User: A tyrosine flanked by aspartate and glycine marks one loop of this site on a hydroxylase from Actinocatenispora rupis. How does a 73-residue minibinder meet it?
Target: MPCWAELTCPDPESGAAFYGGVFGWTAYDGTFRRDGLAVAGVRAGEPRWLPYVSTEDVAATAAAVTSAGGTAGEARSDPRGGYAACADPSGARFGVRQPGTLAGAQVVNEFGTVLWADLVTTDLAAADPFYAAVFGWTRRPIDYGDGFLYHEWVSAGRPVAGGREMAAPEPFPPHWMTTLLVADCADTVRRAESLGGAVALPPTPAAVGTYAMVADAQGAAFGVIELIPRFLADMS
Starting binder: DSEIRALIRIFFSVMRPFIARYARRHDISDKEALDEAWDAFEEYLLELLSRHFDLDPDTPYRIDRNGDLYRVD

A model of the two together, with the target as the first chain:
């Protein structure tokens, strides 16, 4: 399981204002918090949301990333522990983190918290051996009967992330997409726009809920989903 | 039209993880869950089209997964 998601942004103070207005988060010592519980990390950097995967040894994991054909930055430290910025062979960025004072998100799968992360890539089959080699993730393919590929990655018997191939023509570089759970998708999108964000995908309803994709005021993209009550009842 | 096809593409691209989790929680196959999600999305698309076009309310319409509107006579 990724231990959590982290936002990088050029101005963390501006980021705190945006996510405070949209989700009621407060910023404290490099974390976003909801009601005092850690939701996500935040630090200065180029605007993006990235999953961070837990490791017991950042340097060893960074070496494994490089050996498997990815790239890894220098190991660094902050009060939350050691970390390194990484990319898989396709260039999709993620991080690894050795927990320090905080083991990861203290709240997930609730309104205003992270629900899921997906790799969006051009060659999903080529991605599998990398994540298996680095993290020991195993693939669980999902067969919708329509020929499009999506798999879950499993660690310790639990789904930890997903992967899908890009739909043509989707001229994005490969990336990880973070999706947050919200109570009201249209209201969340409206608030994001009023705070300087942009709508990449308007609220789009389906049987399981309503999905939208937005960027914050500094350009970090993320998904939001409102789930139907039947699905919400099963989340606990 | 091209907007409907874009919405269908987006549906199939971004909803997959949530459809898969829905299937597991309701103990149905992934295909059954996709079909269920499509039926609800088709209903939304038909409502959207009826607001923008003068569709005959007495004629049943369907939209296929390629975005083509057709009559079910």
């Amino acid at each position: 399981m990724p231990c959590w998601a982290e936002l990088t942004c050029p101005d963390p103070e501006s980021g705190a204002a945006f996510y405070g207005g949209v989700f009621g988060w407060t910023a404290y010592d490099g974390t976003f918090r909801r009601d005092g519980l850690a939701v996500a990390g935040v630090r200065a950097g180029e605007p993006r949301w990235l999953p961070y995967v837990s490791t017991e040894d950042v340097a060893a994991t960074a070496a494994a990333v490089t050996s498997a054909g990815g790239t890894a930055g220098e190991a660094r430290s902050d009060p939350r522990g050691g970390y390194a910025a990484c990319a898989d062979p396709s260039g999709a960025r993620f991080g690894v983190r050795q927990p320090g004072t905080l083991a990861g998100a203290q709240v997930v799968n609730e309104f205003g918290t992270v629900l899921w992360a997906d790799l969006v890539t051009t060659d999903l089959a080529a991605a599998d051996p990398f994540y298996a080699a680095v993290f020991g993730w195993t693939r669980r393919p999902i067969d919708y009967g329509d020929g499009f590929l999506y798999h879950e990655w499993v660690s310790a018997g639990r789904p930890v992330a997903g992967g899908r191939e890009m739909a043509a023509p989707e001229p994005f570089p490969p990336h990880w997409m973070t999706t947050l759970l919200v109570a009201d998708c249209a209201d969340t999108v409206r608030r994001a726009e009023s705070l300087g964000g942009a709508v990449a995908l308007p609220p789009t309803p389906a049987a399981v809920g309503t999905y939208a994709m937005v960027a914050d005021a500094q350009g970090a993209a993320f998904g939001v989903i409102e789930l139907i009550p039947r699905f919400l009842a099963d989340m606990s | 039209d091209s907007e409907i096809r874009a919405l269908i593409r987006i549906f199939f691209s971004v909803m997959r993880p949530f459809i898969a989790r829905y299937a597991r929680r309701h103990d149905i196959s992934d295909k059954e869950a996709l079909d269920e999600a499509w039926d609800a999305f088709e209903e939304y698309l038909l409502e959207l089209l009826s607001r923008h076009f003068d569709l005959d309310p007495d004629t049943p319409y369907r939209i296929d997964r390629n975005g083509d509107l057709y009559r079910v006579d």

Model: Both binder helices touch that tyrosine, the target's Tyr144. All structures and outcomes here are computed, not measured. Residues numbered above 100 are the target's, and the rest are the binder's. Each trial is compared with the incumbent, the best design so far.

User: Rate Met15Leu with Phe18Ser: helps, hurts, or neutral?

Model: Hurts, by prediction. In the first helix, Met15 lies against Ala206 and Tyr211, and Phe18 against Leu115, Thr179 and Ile225. The variant cannot be placed reliably. Serine may leave that largely hydrophobic patch uncovered.

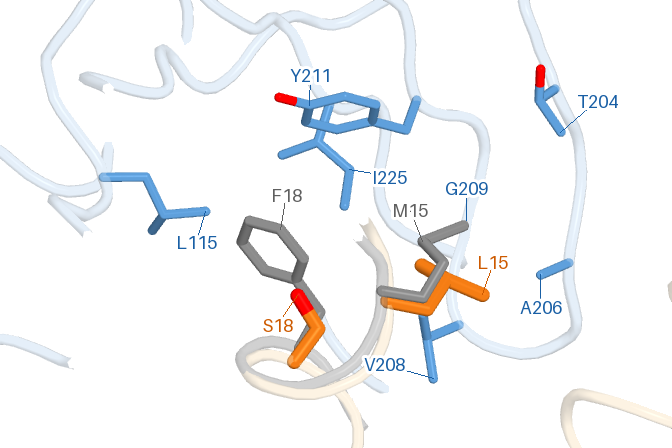
Phe18Ser and Met15Leu overlaid on the earlier pose near Leu115, Tyr211 and Ile225, with old side chains gray, new ones orange and target residues blue. Only one of the repeated predictions is pictured each time, with dashes for its possible hydrogen bonds; the description keeps to bonds found in a majority of the models.

User: After Met15Lys, Arg21Tyr, Asp30Ala and Leu34Lys, is binding more or less avid?

Model: Less avid, the predictions suggest, with no dependable pose. Arg21 originally touches Phe231, while second-helix Asp30 and Leu34 meet Tyr144. Lysines at two nonpolar contacts could be costly.

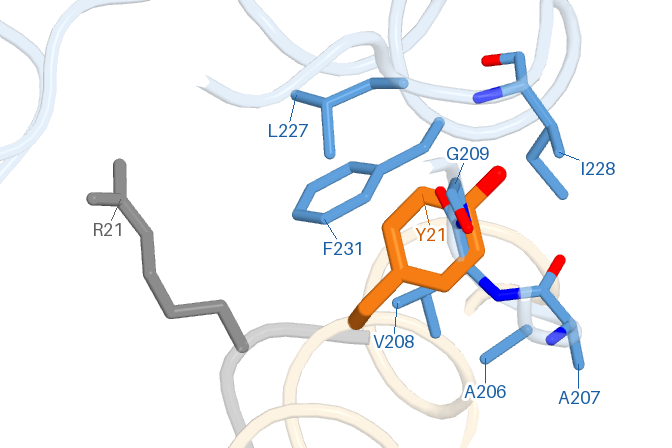
Arg21Tyr overlaid on the earlier pose near Leu227 and Phe231.

User: If Tyr22Asp were made, would binding suffer?

Model: Yes, it is expected to. Tyr22 rests on Val208 and hydrogen-bonds to Arg230. Short, charged aspartate probably cannot replace the ring, though its own placement is uncertain.

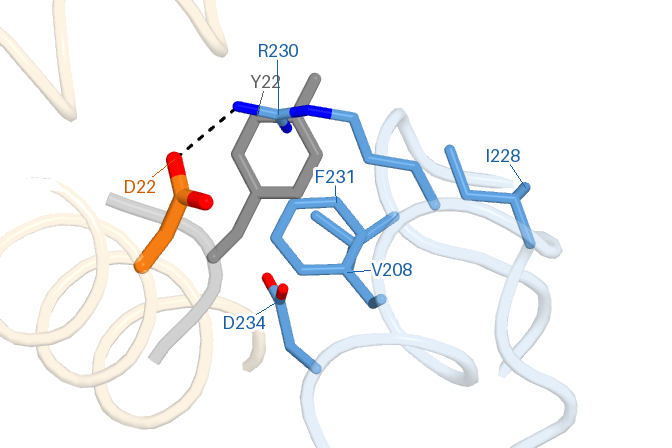
Tyr22Asp near Val208 and Arg230.

User: How do Arg9Tyr, Phe11Met, Tyr22Val and Tyr44Trp rate?

Model: They hurt predicted binding. The original residues touch Ala167, Ala206, Val208 and Pro205, respectively. Without a trustworthy new pose, no culprit can be singled out.

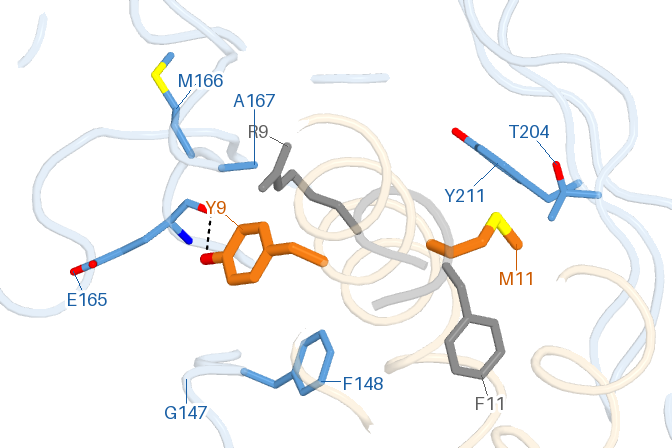
Arg9Tyr and Phe11Met near Ala167 and Tyr211.

User: Is binding more or less avid after Arg9Tyr, Phe12Met, Ser13Gly and Asn66Arg?

Model: More avid, as modelled, making this the incumbent. Tyr9 keeps arginine's contact with Ala167, adds Phe148 and Glu170, and shifts a backbone hydrogen bond from Ala168 to Ala167. Gly13 loses serine's hydrogen bond to Arg164, while Met12 and loop residue Arg66 make no lasting contact. The ring may drive the gain, but it is not tested alone.

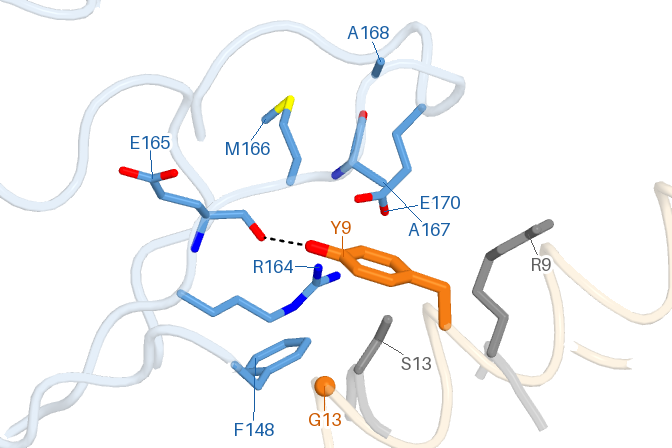
Arg9Tyr and Ser13Gly near Phe148, Arg164 and Ala167.

User: Would Tyr44Gln cost any binding?

Model: No, predicted binding improves greatly, and the mutation stays. Second-helix Tyr44 lies on Thr204 and Pro205. As the binder shifts, glutamine keeps Pro205 and hydrogen-bonds to the backbone of Ala206 and Ala207. A slim amide seems to suit this loop's exposed backbone.

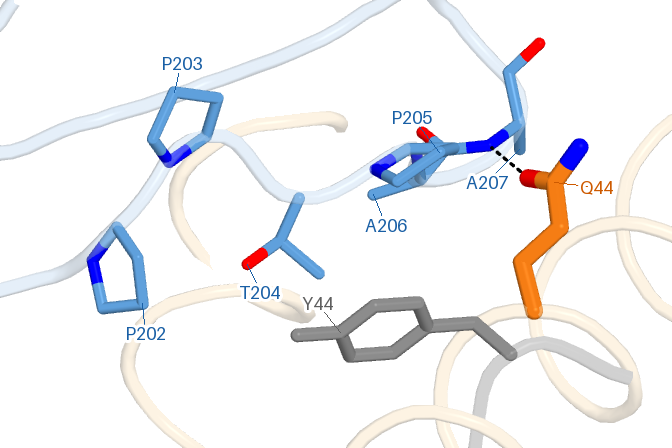
Tyr44Gln beside Pro205, Ala206 and Ala207.

User: Does Ala20Phe help or hurt?

Model: It hurts badly in the prediction. First-helix Ala20 only grazes the target, whereas phenylalanine presses on Tyr144, Tyr150 and Glu152. Arg16 loses its backbone hydrogen bond to Tyr144, and Asp30 leaves Ile142, so the ring may disturb its neighbors.

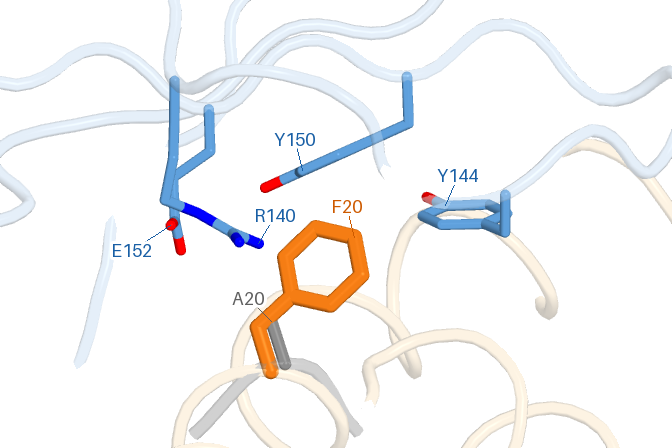
Ala20Phe among Tyr144, Tyr150 and Glu152.

User: What happens to avidity after Met12Lys, Ile19Met, Ala20Tyr and His26Gln?

Model: Computed binding falls sharply, and no convincing pose emerges. In the incumbent, Met12 touches Phe148, Ile19 meets Tyr144, Val208 and Phe231, and Ala20 and His26 contribute little contact. Disturbed nonpolar packing is one possible cause.

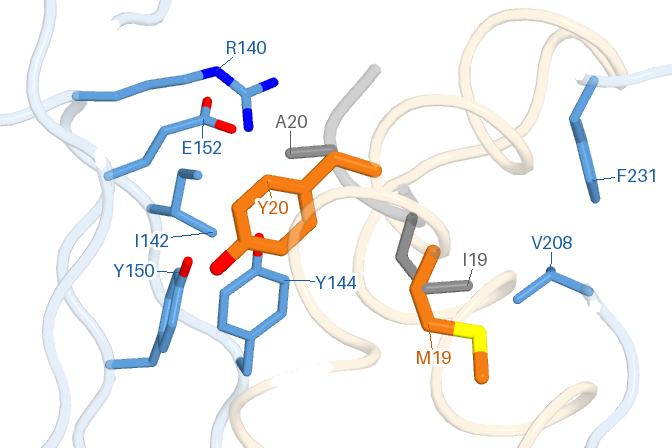
Ala20Tyr and Ile19Met near Tyr144, Val208 and Phe231.

User: Would binding suffer with Ala6Ile?

Model: Yes, severely, by prediction. Early in the first helix, Ala6 touches Glu170. Isoleucine adds Pro169, but Ser2 loses that proline, Phe11 leaves Ala206, and the Glu36 salt bridge to Arg230 breaks. The branched side chain perhaps nudges the binder out of position.

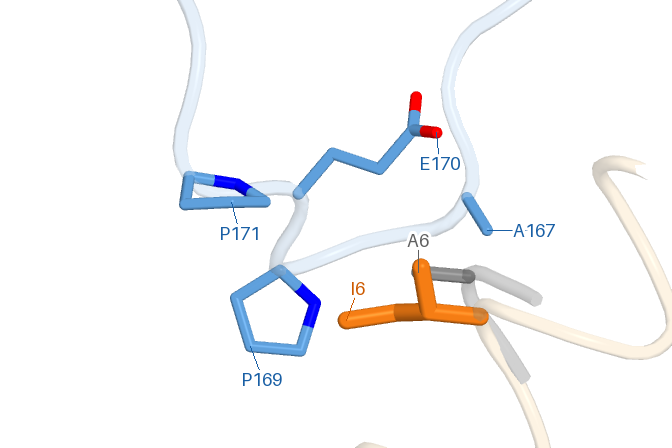
Ala6Ile beside Pro169 and Glu170.

User: Rate Ile19Tyr, His26Tyr, Lys31Ser and Gln44Leu together.

Model: They are predicted to hurt greatly, leaving the pose unresolved. Ile19 and Lys31 both lean on Tyr144 in the incumbent. Tyrosine could crowd position 19, and leucine cannot make Gln44's side-chain hydrogen bonds, but the effects are inseparable.

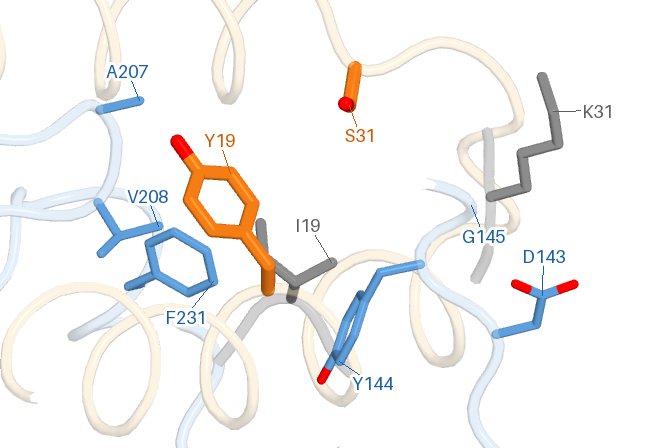
Ile19Tyr and Lys31Ser near Tyr144 and Gly145.

User: More or less avid after Leu34Glu?

Model: Far less, according to the model. Leu34 lies against Tyr144 and Asp146. No reliable pose is found, but glutamate would plausibly trade nonpolar contact for repulsion from the aspartate.

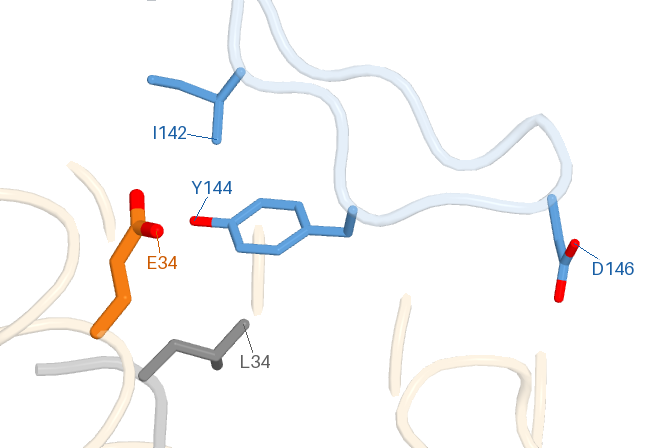
Leu34Glu near Tyr144 and Asp146.

User: If Arg21Gln were made, would binding suffer?

Model: Yes, predicted binding weakens. Arg21 reaches Asp234 and Met235, whereas glutamine meets Trp116 and Phe231. The binder shifts, and Phe11 loses Tyr211. Arginine's length and charge may suit the target's acidic helix end.

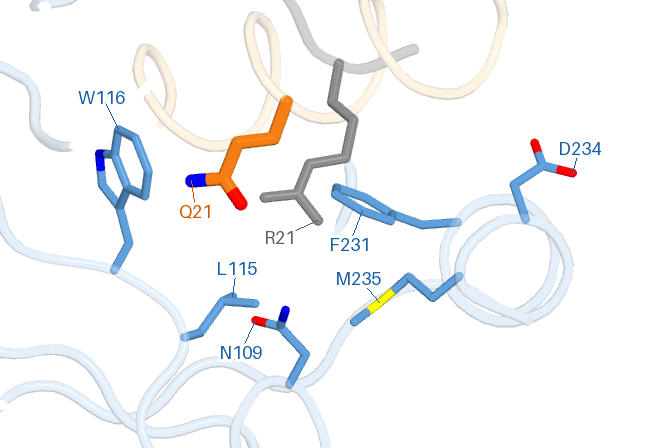
Arg21Gln near Trp116, Phe231, Asp234 and Met235.

User: Do Phe11Ile and Met12Pro help or hurt?

Model: They hurt heavily, as computed. Ile11 keeps Thr204, Ala206 and Tyr211 but loses Leu201. Pro12 still touches Phe148, though Tyr9 no longer does. Proline lacks a backbone NH and may distort the helix.

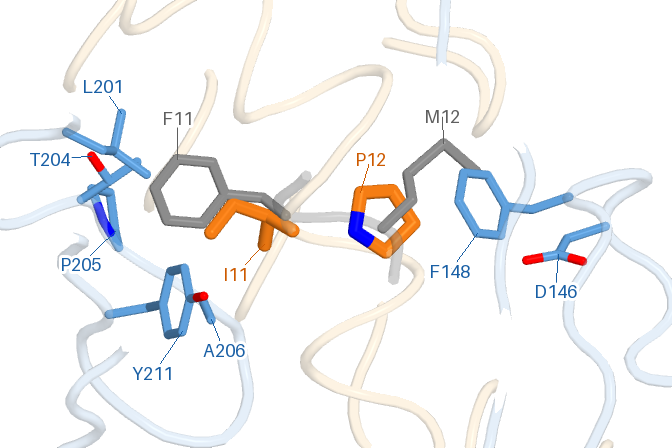
Phe11Ile and Met12Pro near Phe148, Leu201 and Tyr211.

User: Is binding more or less avid after Leu48Trp?

Model: More avid, the prediction says, and this becomes the incumbent. Second-helix Leu48 touches only Thr204. Tryptophan hydrogen-bonds to it and also covers Pro202, while Phe41 gains Ala206. A broad ring with a hydrogen-bond donor seems suited to this proline-rich loop.

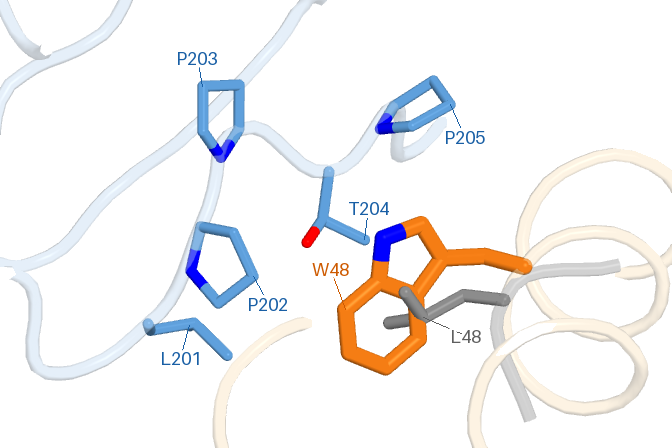
Leu48Trp beside Pro202 and Thr204.

User: With Trp48 present, would Ala20Phe weaken binding?

Model: No, predicted binding roughly holds, and the incumbent stays. The ring goes beyond alanine's glancing contacts to meet Ile142, Tyr144, Tyr150 and Glu152, but Arg16 again loses its hydrogen bond. The contacts do not clearly explain why the earlier penalty disappears.

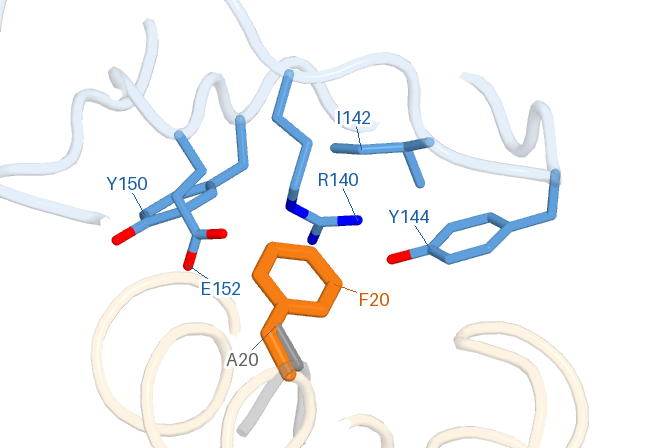
Ala20Phe among Ile142, Tyr144, Tyr150 and Glu152.

User: How would you rate Ile19Val with Tyr22Leu?

Model: Very harmful to predicted binding. Val19 loses Val208 and Phe231 and only brushes Tyr144. Leu22 still meets Arg230 and Phe231, but without tyrosine's hydrogen bond. Both smaller side chains may underfill this region.

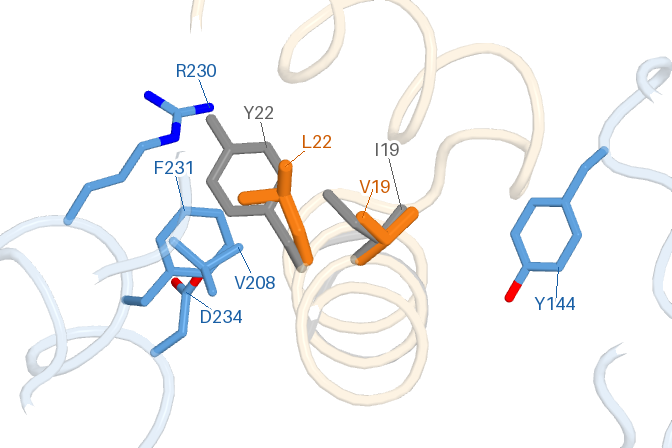
Tyr22Leu and Ile19Val near Val208, Arg230 and Phe231.

User: After Ile10Gln and Phe11Leu, is binding more or less avid?

Model: More avid, as modelled, and both are kept. Position 10 skims the target either way. Leu11 retains Thr204 and Tyr211 but gives up Ala206 and Leu201, which Leu7 now touches. Gln44 loses its hydrogen bond to Ala207. These contacts do not readily explain the gain.

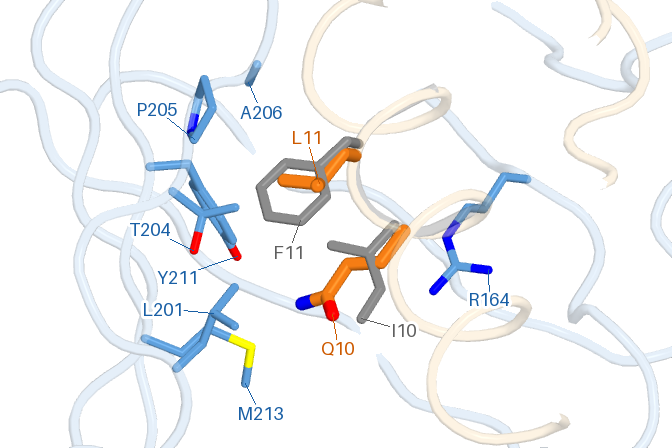
Phe11Leu and Ile10Gln near Leu201, Thr204 and Tyr211.

User: Would binding suffer with Gln44Asn?

Model: No, it is expected to hold steady, so Gln44 remains. Both amides simply rest on Pro205 here, suggesting that glutamine's extra length matters little.

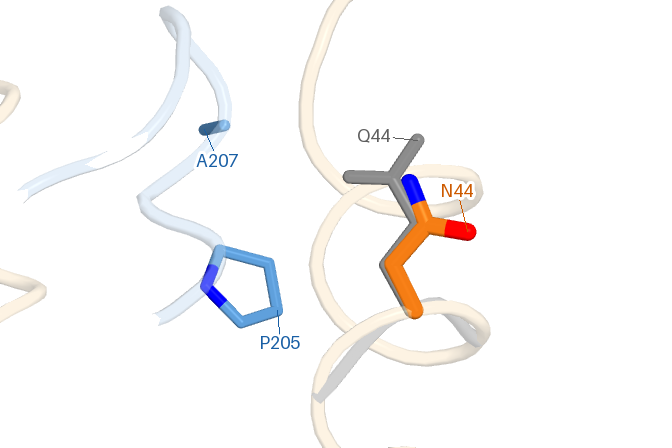
Gln44Asn near Pro205 and Ala207.

User: Which design comes out best, and what does this target want?

Model: The best carries Arg9Tyr, Ile10Gln, Phe11Leu, Phe12Met, Ser13Gly, Tyr44Gln, Leu48Trp and Asn66Arg. It is predicted to bind far better than the start, with a confidently modelled interface.
Final binder: DSEIRALIYQLMGVMRPFIARYARRHDISDKEALDEAWDAFEEQLLEWLSRHFDLDPDTPYRIDRRGDLYRVD

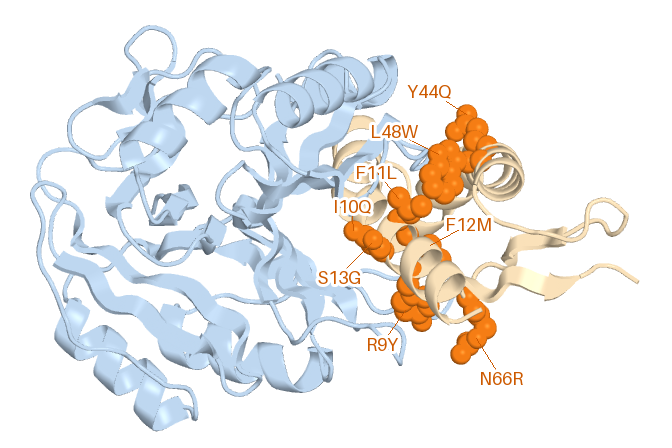
The final complex, with the target pale blue, the binder pale orange and side chains that differ from the start as orange spheres.

Model: The predictions favor a largely nonpolar first-helix face: Tyr9 on Phe148, Leu11 on Tyr211, Met15 on Val208, Phe18 on Leu115 and Ile225, and Ile19 and Tyr22 on Phe231. Most of that evidence comes from combined mutations. Arg16, never varied, pairs with Asp146.

Single mutations support a small residue at 6, tyrosine at 22, arginine at 21 near Asp234 and leucine at 34 against Tyr144. Along the loop from Pro202 to Ala207, they favor an amide at 44 and tryptophan at 48.

The predictions argue against acids at 22 or 34 and, less directly, against proline within the first helix or shrinking its hydrophobic residues at 18 and 19. A ring at 20 adds contacts but is neutral at best.